Redesigning a nanobody against a cadherin domain of human Protocadherin Fat 4

The target, a cadherin domain of Fat 4: TQPKYITILKEGEPIGTNVISIEAASPRGSEAPVEYYIVSVRCEEKTVGRLFTIGRHTGIIQTAAILDREQGACLYLVDVYAIEKSTAFPRTQRAEVEITLQDINDNPPVF

The starting binder, a nanobody of 124 residues: DVQLVESGGGLVQPGGSLRLSCAASGFTDDLVIMSWFRQAPGKEREFIGAIIVLNDVTYYAVSEKGRFTISRDNSKNTLYLQMNSLRPEDTAVYYCAARDHRNFRADFDELAYWGQGTLVTVSS

Predicted starting complex, target first:
Amino acid sequence: TQPKYITILKEGEPIGTNVISIEAASPRGSEAPVEYYIVSVRCEEKTVGRLFTIGRHTGIIQTAAILDREQGACLYLVDVYAIEKSTAFPRTQRAEVEITLQDINDNPPVF
Amino acid sequence: DVQLVESGGGLVQPGGSLRLSCAASGFTDDLVIMSWFRQAPGKEREFIGAIIVLNDVTYYAVSEKGRFTISRDNSKNTLYLQMNSLRPEDTAVYYCAARDHRNFRADFDELAYWGQGTLVTVSS
Repeated sequence: TQPKYITILKEGEPIGTNVISIEAASPRGSEAPVEYYIVSVRCEEKTVGRLFTIGRHTGIIQTAAILDREQGACLYLVDVYAIEKSTAFPRTQRAEVEITLQDINDNPPVF
Repeated sequence: DVQLVESGGGLVQPGGSLRLSCAASGFTDDLVIMSWFRQAPGKEREFIGAIIVLNDVTYYAVSEKGRFTISRDNSKNTLYLQMNSLRPEDTAVYYCAARDHRNFRADFDELAYWGQGTLVTVSS
């Protein structure tokens, strides 16, 4: 079963803001390091630029651009590969990360 | 669909170098991974390495010892394999392969699109 991660990010956060951490599961321990790679970022089925980065060994996703809603509300879909390097046959797992951009201008109700 | 065509194979002396090309055409905007494989006579297909289209990050098979370099020309949708210090055991048919975002399989060897291959022969 592919892991699926869901999170919310406030618009306008600085570059390098932590978004979410992911972790590849290994049901039987392997001593090989796992490396993480973002392979695509999409907004409503359109491929978009390099808006996020991932720590190769940590799985921590961070912003790589300041994200705002002037281009419209977006559910970002980020596909990540986790690659085990211990074997002659590199094994990969895919994780899907959904990131909803939250509007920071919402006002609370006024009584 | 995506079509992949390899070129640049041929006969080369041991210790020589060769650069293979793979031209991609068709609906290439959705490609996420491009890869090189090879298959020597009588052996199973072997993964060499891959490149991530989003950011050109490369990943090489553990067995590769730095003699091969994968790169890509984004403007021409062309994948390259630079092979240096070639040895007779590098004799094989070399294949280009690719995956788009709709064909997510766990392993690199289950890529959606494959070229027909180009033969590399290393002999004196």

The site spans several target strands and their adjoining loops. The target's Tyr37, Ile38, Val39, Tyr81, Ile83, Pro90 and Thr92 offer a largely nonpolar surface, while its Arg42, Arg50 and Arg94 add positive charge. The nanobody meets it mainly through its second and third binding loops, CDR2 and CDR3.

All structures and outcomes here are computed, not measured. Residues are numbered sequentially along each chain, not by an antibody scheme. Each step makes substitutions in the running best binder, initially the starting design, and is compared with it.

Q: What happens with histidine in place of Asn55 in CDR2 and phenylalanine in place of Asp107 in CDR3?

A: Computed binding goes down. Asn55 rests against the target's Arg50, while Asp107 only grazes target Arg91 and Thr92. The variant cannot be placed reliably on the target, so its contacts cannot explain the decline. The starting design stays.

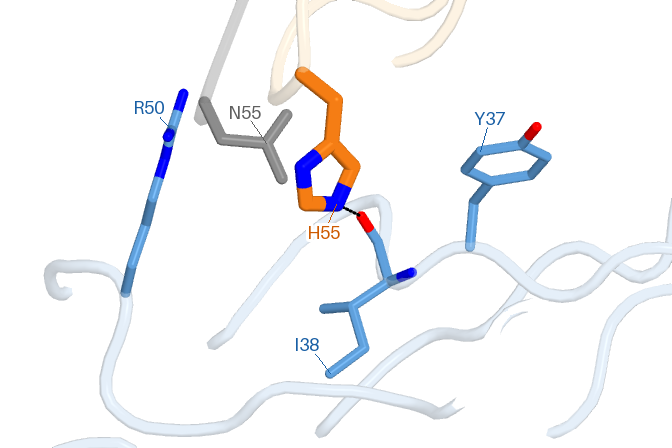
Histidine in place of Asn55, with the old side chain gray, the new one orange, and target Tyr37, Ile38 and Arg50 blue. These views use one predicted model apiece and draw its polar contacts as dashes; some don't hold up in repeat predictions, and the text doesn't count them.

Q: What about histidine in place of Asn55 again, now with serine in place of Asp30 in CDR1?

A: Predicted affinity is lower, and the pair is dropped. His55 trades packing against target Arg50 for a hydrogen bond to the backbone of target Ile38, and Ser30 loses a faint contact with target Thr47. The binder's Tyr59 gains hydrogen bonds but leaves target Pro90, and its Leu54 leaves target Arg50. The new bonds may not repay the lost packing.

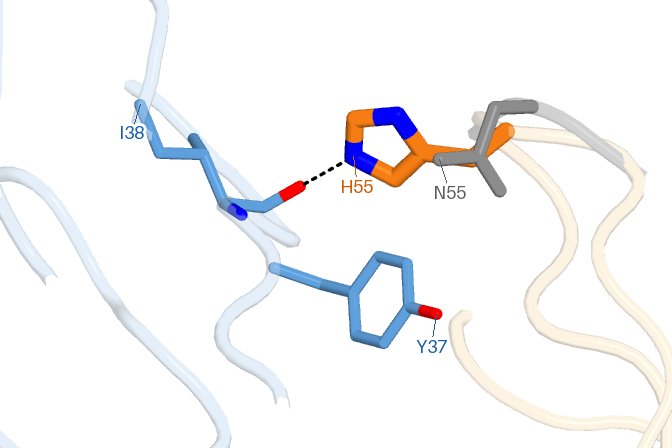
Histidine in place of Asn55 near target Tyr37 and Ile38, with the old binder laid onto the new pose.

Q: How does CDR2 take aspartate in place of Leu54 and arginine in place of Tyr59?

A: The modelled interface deteriorates sharply, so neither is kept. Leu54 lies against target Ile38, Val39 and Arg50, and Tyr59 against target Ile83 and Pro90. No dependable pose emerges for the variant. Charged groups are costly to remove from water, which plausibly makes them poor partners for these mostly nonpolar patches.

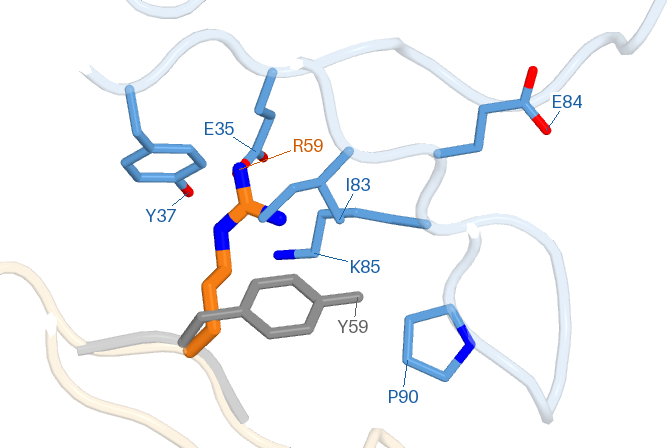
Arginine in place of Tyr59, laid onto the earlier pose, near target Tyr37, Ile83 and Pro90.

Q: What follows from arginine in place of His101 and proline in place of Ala106, both in CDR3?

A: The step is predicted to be harmless but no real gain, and the running best stands. Arg101 keeps histidine's contact with target Arg42 and adds a salt bridge to target Glu45, though repulsion between the arginines may offset this. Pro106 preserves the backbone hydrogen bonding to target Thr92.

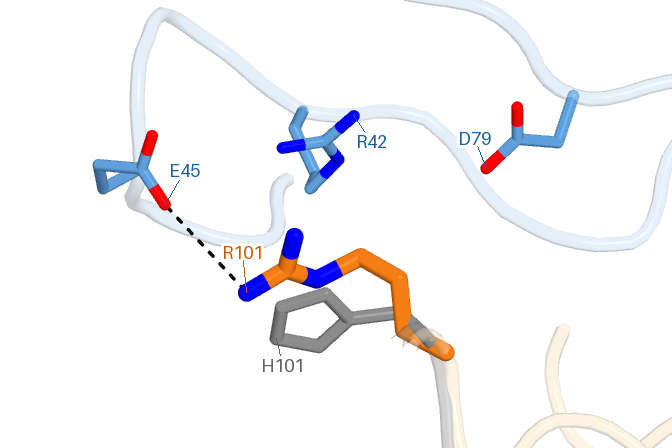
Arginine in place of His101, with target Arg42, Glu45 and Asp79.

Q: And tryptophan in place of Arg99 with histidine in place of Ala106, in the same loop?

A: Computed binding is about the same, and the pair is not adopted. Arg99's packing and hydrogen bond with target Tyr81 disappear, and tryptophan finds no lasting partner. The backbone at binder position 106 now bonds to target Tyr81 instead of Thr92, while the binder's Val32 and Phe104 reach target Val39 as its Leu54 withdraws. Gains and losses appear to balance.

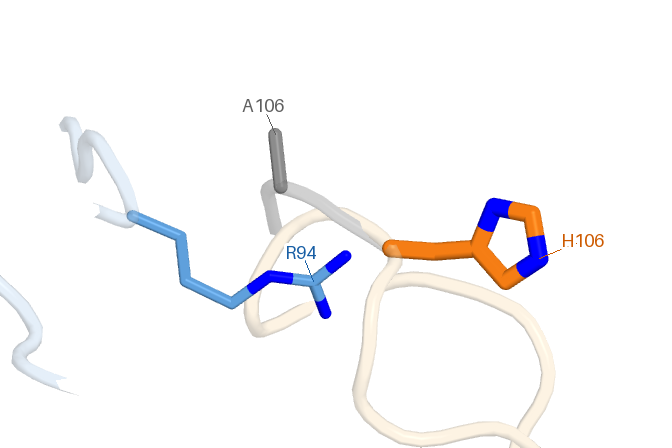
Histidine in place of Ala106 near target Arg94, with the old binder laid onto the new pose.

Q: What is the effect of isoleucine in place of Asp29 in CDR1 and alanine in place of Tyr59?

A: They are expected to reduce affinity greatly and are discarded. Asp29 only brushes target Thr47, whereas Tyr59 covers target Ile83 and Pro90 with a ring that alanine lacks. Losing that ring is the likelier cause, but the variant's placement is uncertain and neither substitution is tested alone.

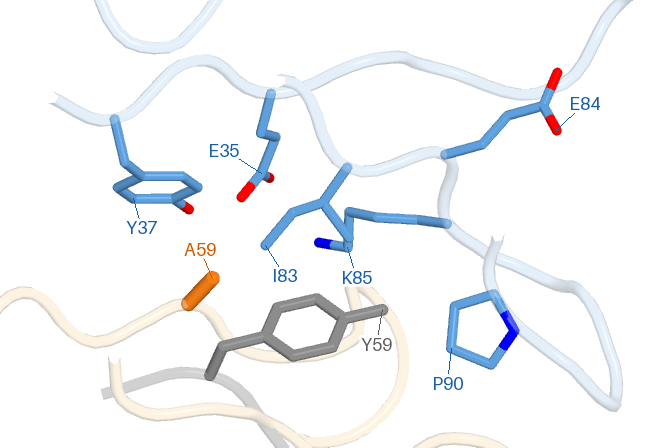
Alanine in place of Tyr59, with target Tyr37, Ile83 and Pro90.

Q: How does the binder fare with proline in place of Ile33 in CDR1 and phenylalanine in place of Tyr59?

A: Predicted affinity is far lower, leaving the running best unchanged. Ile33 normally touches target Tyr81, and proline could disturb the backbone there. Phenylalanine retains the ring that meets target Ile83 and Pro90 but lacks the hydroxyl. Without a trustworthy pose, either change could be responsible.

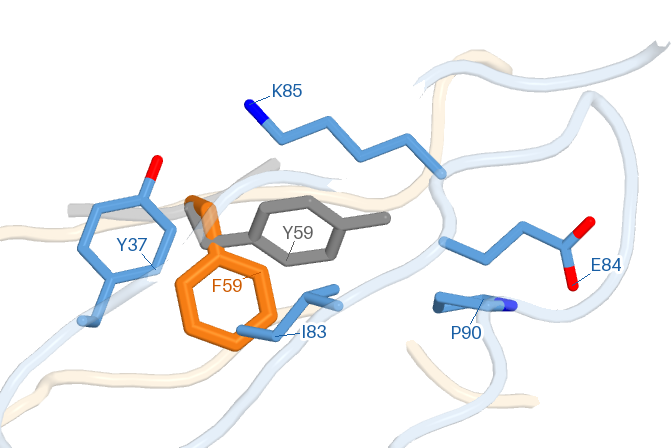
Phenylalanine in place of Tyr59, with target Tyr37, Ile83 and Pro90.

Q: What comes of tyrosine in place of both His101 and Phe104 in CDR3?

A: Computed binding goes up, making this the running best. Tyr101 keeps the contact with target Arg42 and extends to target Ser40. Tyr104 stays against target Arg94 but leaves target Asp79. Elsewhere, binder Asp30 forms a salt bridge with target Arg42, and binder Val32 and Leu54 meet target Val39 and Ser40, respectively. Tyrosine's polar-tipped ring often suits arginine neighbours, though the credit here belongs to the pair.

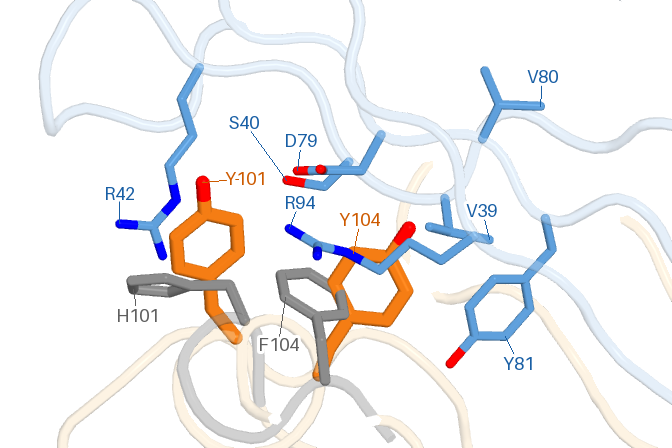
Tyrosines in place of His101 and Phe104, with target Ser40, Arg42, Asp79 and Arg94.

Q: What about glutamate in place of Leu54 and asparagine in place of the new Tyr101?

A: This step is predicted to be very harmful and is set aside. Leu54 sits against target Val39 and Ser40, and Tyr101 against target Ser40 and Arg42. The variant finds no convincing position, perhaps because a charged side chain and a small polar one cannot replace that packing.

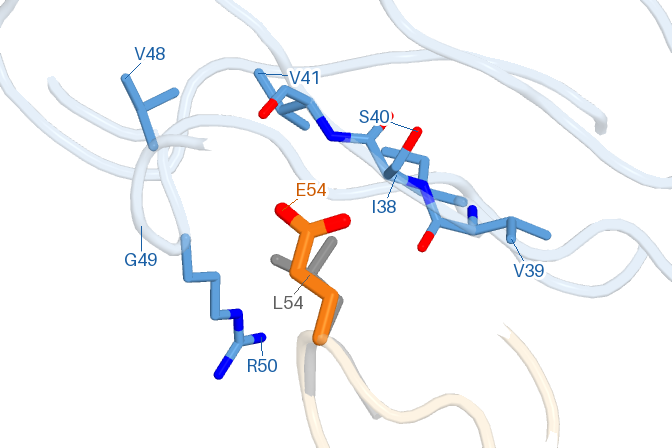
Glutamate in place of Leu54, with target Val39, Ser40, Val41 and Arg50.

Q: What do lysine in place of Tyr59 and glutamate in place of Tyr101 do?

A: Computed binding falls steeply, so both tyrosines stay. The step removes one ring from target Tyr37, Ile83 and Pro90 and another from target Ser40 and Arg42. Glutamate could in principle pair with that arginine, but there is no reliable structure to show it.

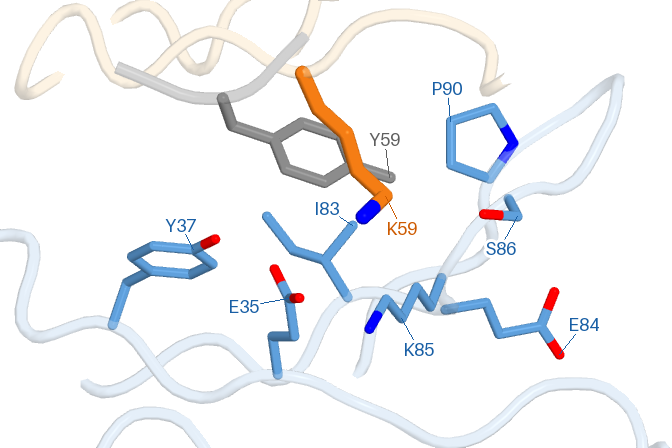
Lysine in place of Tyr59, with target Glu35, Tyr37, Ile83 and Pro90.

Q: How does CDR3 respond to aspartate in place of Tyr101 and arginine in place of Phe108?

A: The modelled interface deteriorates, and the running best holds. Asp101 exchanges the ring's packing for a salt bridge to target Arg42, but binder Asp30 loses its own bridge to that residue and its hydrogen bond to target Thr47. Arg108 makes no stable contact where phenylalanine lay against target Tyr81 and Thr92. The binder seems to swap one salt bridge for another while giving up aromatic packing.

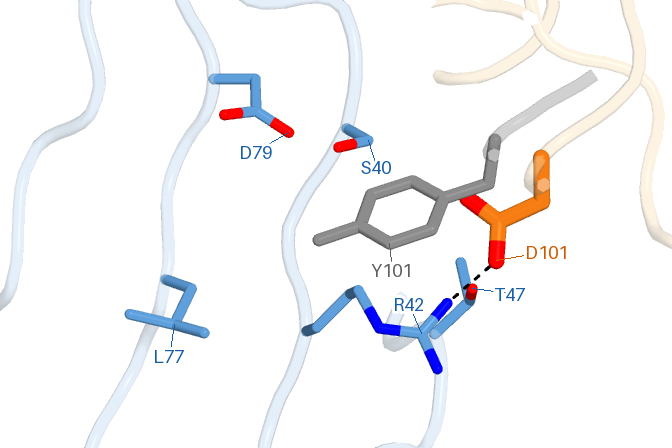
Aspartate in place of Tyr101, with target Ser40, Arg42 and Thr47.

Q: What happens with tyrosine in place of Asn55 and glycine in place of CDR3's Asp109?

A: Predicted affinity is higher, and both are carried forward. Tyr55 retains the contact with target Arg50, adds packing against target Ile38 and hydrogen bonds to the backbone of target Phe52. Gly109 lightly touches target Phe89, where aspartate had no steady partner. Binder Arg99 gains a salt bridge to target Asp79, while binder Asp30 loses its bridge to target Arg42. Tyrosine's longer reach is a plausible reason, but removing the aspartate may also count.

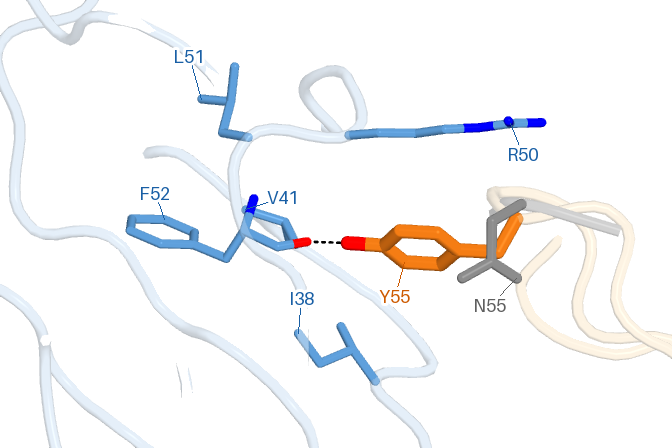
Tyrosine in place of Asn55, with target Ile38, Arg50 and Phe52.

Q: And histidine in place of Arg102 with phenylalanine in place of Gly109, both in CDR3?

A: The modelled interface improves, giving a new running best. Phe109 lies against target Ile83, Pro90 and Thr92, a surface that glycine has no side chain to cover. His102 just grazes target Glu45, where arginine had no lasting contact. Binder Asp107 and the backbone of binder Phe108 gain hydrogen bonds to target Thr92, and binder Asp29 pairs with target Arg42, although the binder's Ile33 and Phe47 lose packing. The new ring probably contributes, but it is not tested alone.

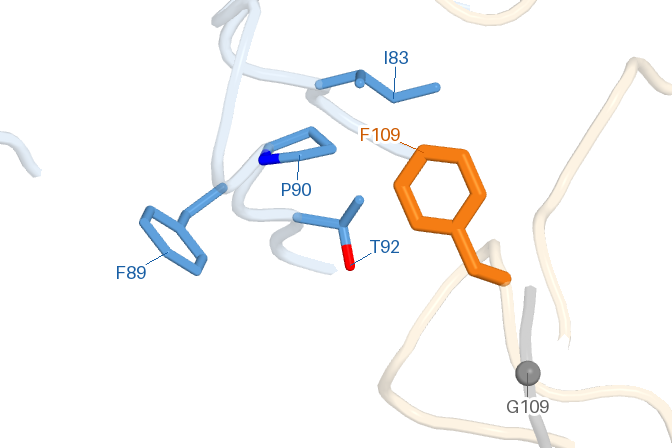
Phenylalanine in place of Gly109, with target Ile83, Phe89, Pro90 and Thr92.

Q: What follows from glutamate in place of Leu54 and isoleucine in place of Tyr55?

A: The pair is expected to reduce affinity markedly and is not kept. Leu54 nestles against target Ser40, Val41, Gly49 and Arg50, whereas glutamate keeps only the serine packing and bonds to the valine's backbone. Ile55 touches target Arg50 and bonds to it through its own backbone, but loses target Ile38 and Phe52. The hydrogen bonds apparently cannot make up for the reduced packing.

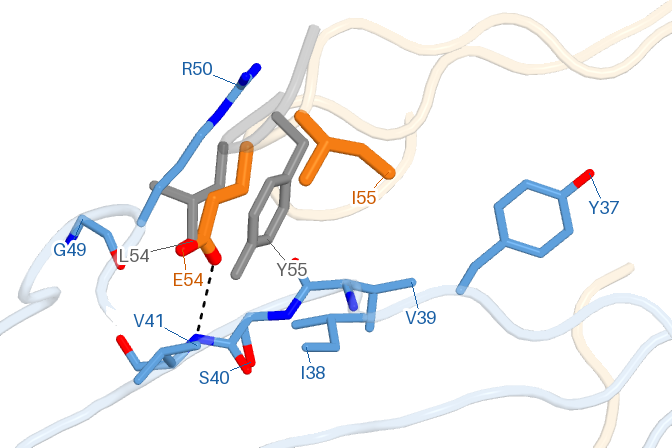
Glutamate in place of Leu54 and isoleucine in place of Tyr55, with target Ile38, Ser40, Val41 and Arg50.

Q: What is the effect of alanine in place of Tyr55 and glycine in place of Arg99?

A: Computed binding goes down a long way, and the step is dropped. Ala55 scarcely reaches target Ile38 and Arg50 and loses the bond to target Phe52. Gly99 gives up the hydrogen bond to target Tyr81 and may loosen CDR3. Some packing appears elsewhere, but binder Phe109 leaves target Ile83 and binder Asp107 loses its bond to target Thr92.

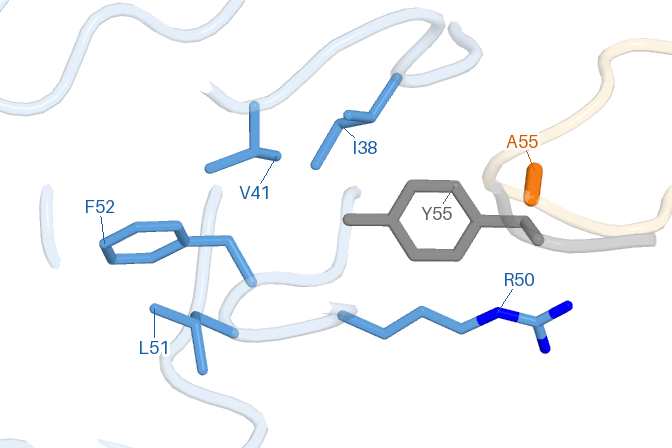
Alanine in place of Tyr55, with target Ile38, Arg50 and Phe52.

Q: How does the binder fare with asparagine in place of Ile52 in CDR2 and glutamine in place of Phe108?

A: Predicted affinity is much lower, so neither is retained. Ile52 covers target Tyr37 and Val39, and Phe108 covers target Tyr81, Ile83 and Thr92. The variant's pose is unresolved, but polar amides are probably a poor match for this nonpolar surface.

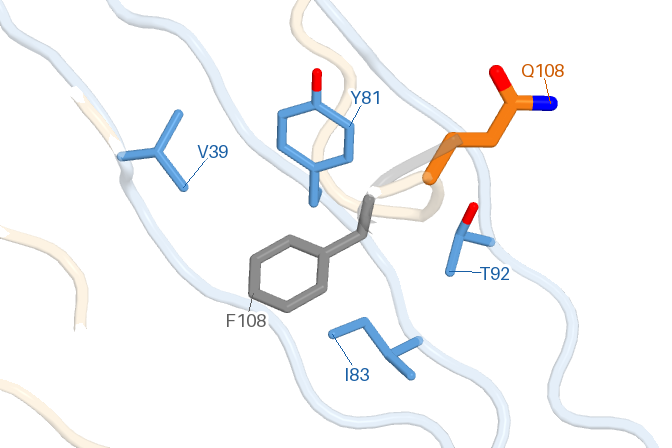
Glutamine in place of Phe108, laid onto the earlier pose, with target Val39, Tyr81, Ile83 and Thr92.

Q: Which design is best overall?

A: It carries Tyr55, Tyr101, His102, Tyr104 and Phe109. Its computed binding is far above that of the starting design, and its interface is predicted with confidence.

Its sequence: DVQLVESGGGLVQPGGSLRLSCAASGFTDDLVIMSWFRQAPGKEREFIGAIIVLYDVTYYAVSEKGRFTISRDNSKNTLYLQMNSLRPEDTAVYYCAARDYHNYRADFFELAYWGQGTLVTVSS

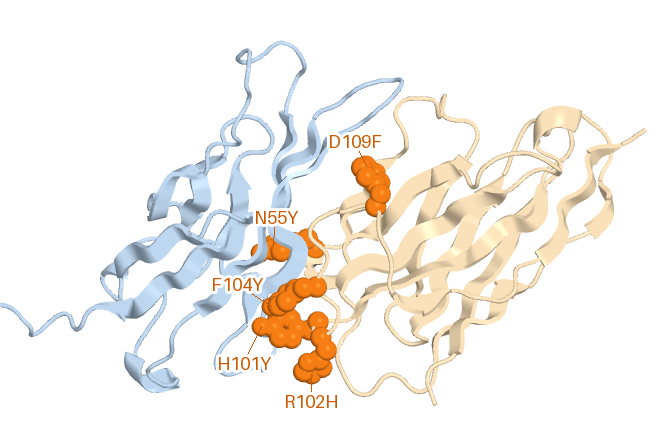
The whole final complex, with the target pale blue, the binder pale orange and the side chains that differ from the start as orange spheres.

Q: What does this target want from a binder?

A: The predictions favor broad nonpolar and aromatic coverage, with the caution that every substitution is judged as half of a pair. In CDR2, that means aliphatic Ile52 over target Tyr37 and Val39, Leu54 against target Ser40 and Val41, and Tyr59 over target Tyr37 and Ile83. At binder position 55 they favor tyrosine, which can lie against target Ile38 and Arg50 while bonding to the target backbone.

In CDR3, they favor phenylalanines at 108 and 109 over the target's Ile83 and Thr92, and tyrosines at 101 and 104 against its Arg42 and Arg94. Binder positions 99 and 106 appear to tolerate some changes.

The predictions argue against acidic residues at binder position 54, replacing Tyr59, shrinking Tyr55 or Tyr101, and polar or charged side chains at 52 and 108. A new hydrogen bond or salt bridge is not expected to enhance affinity here if it costs the binder this packing.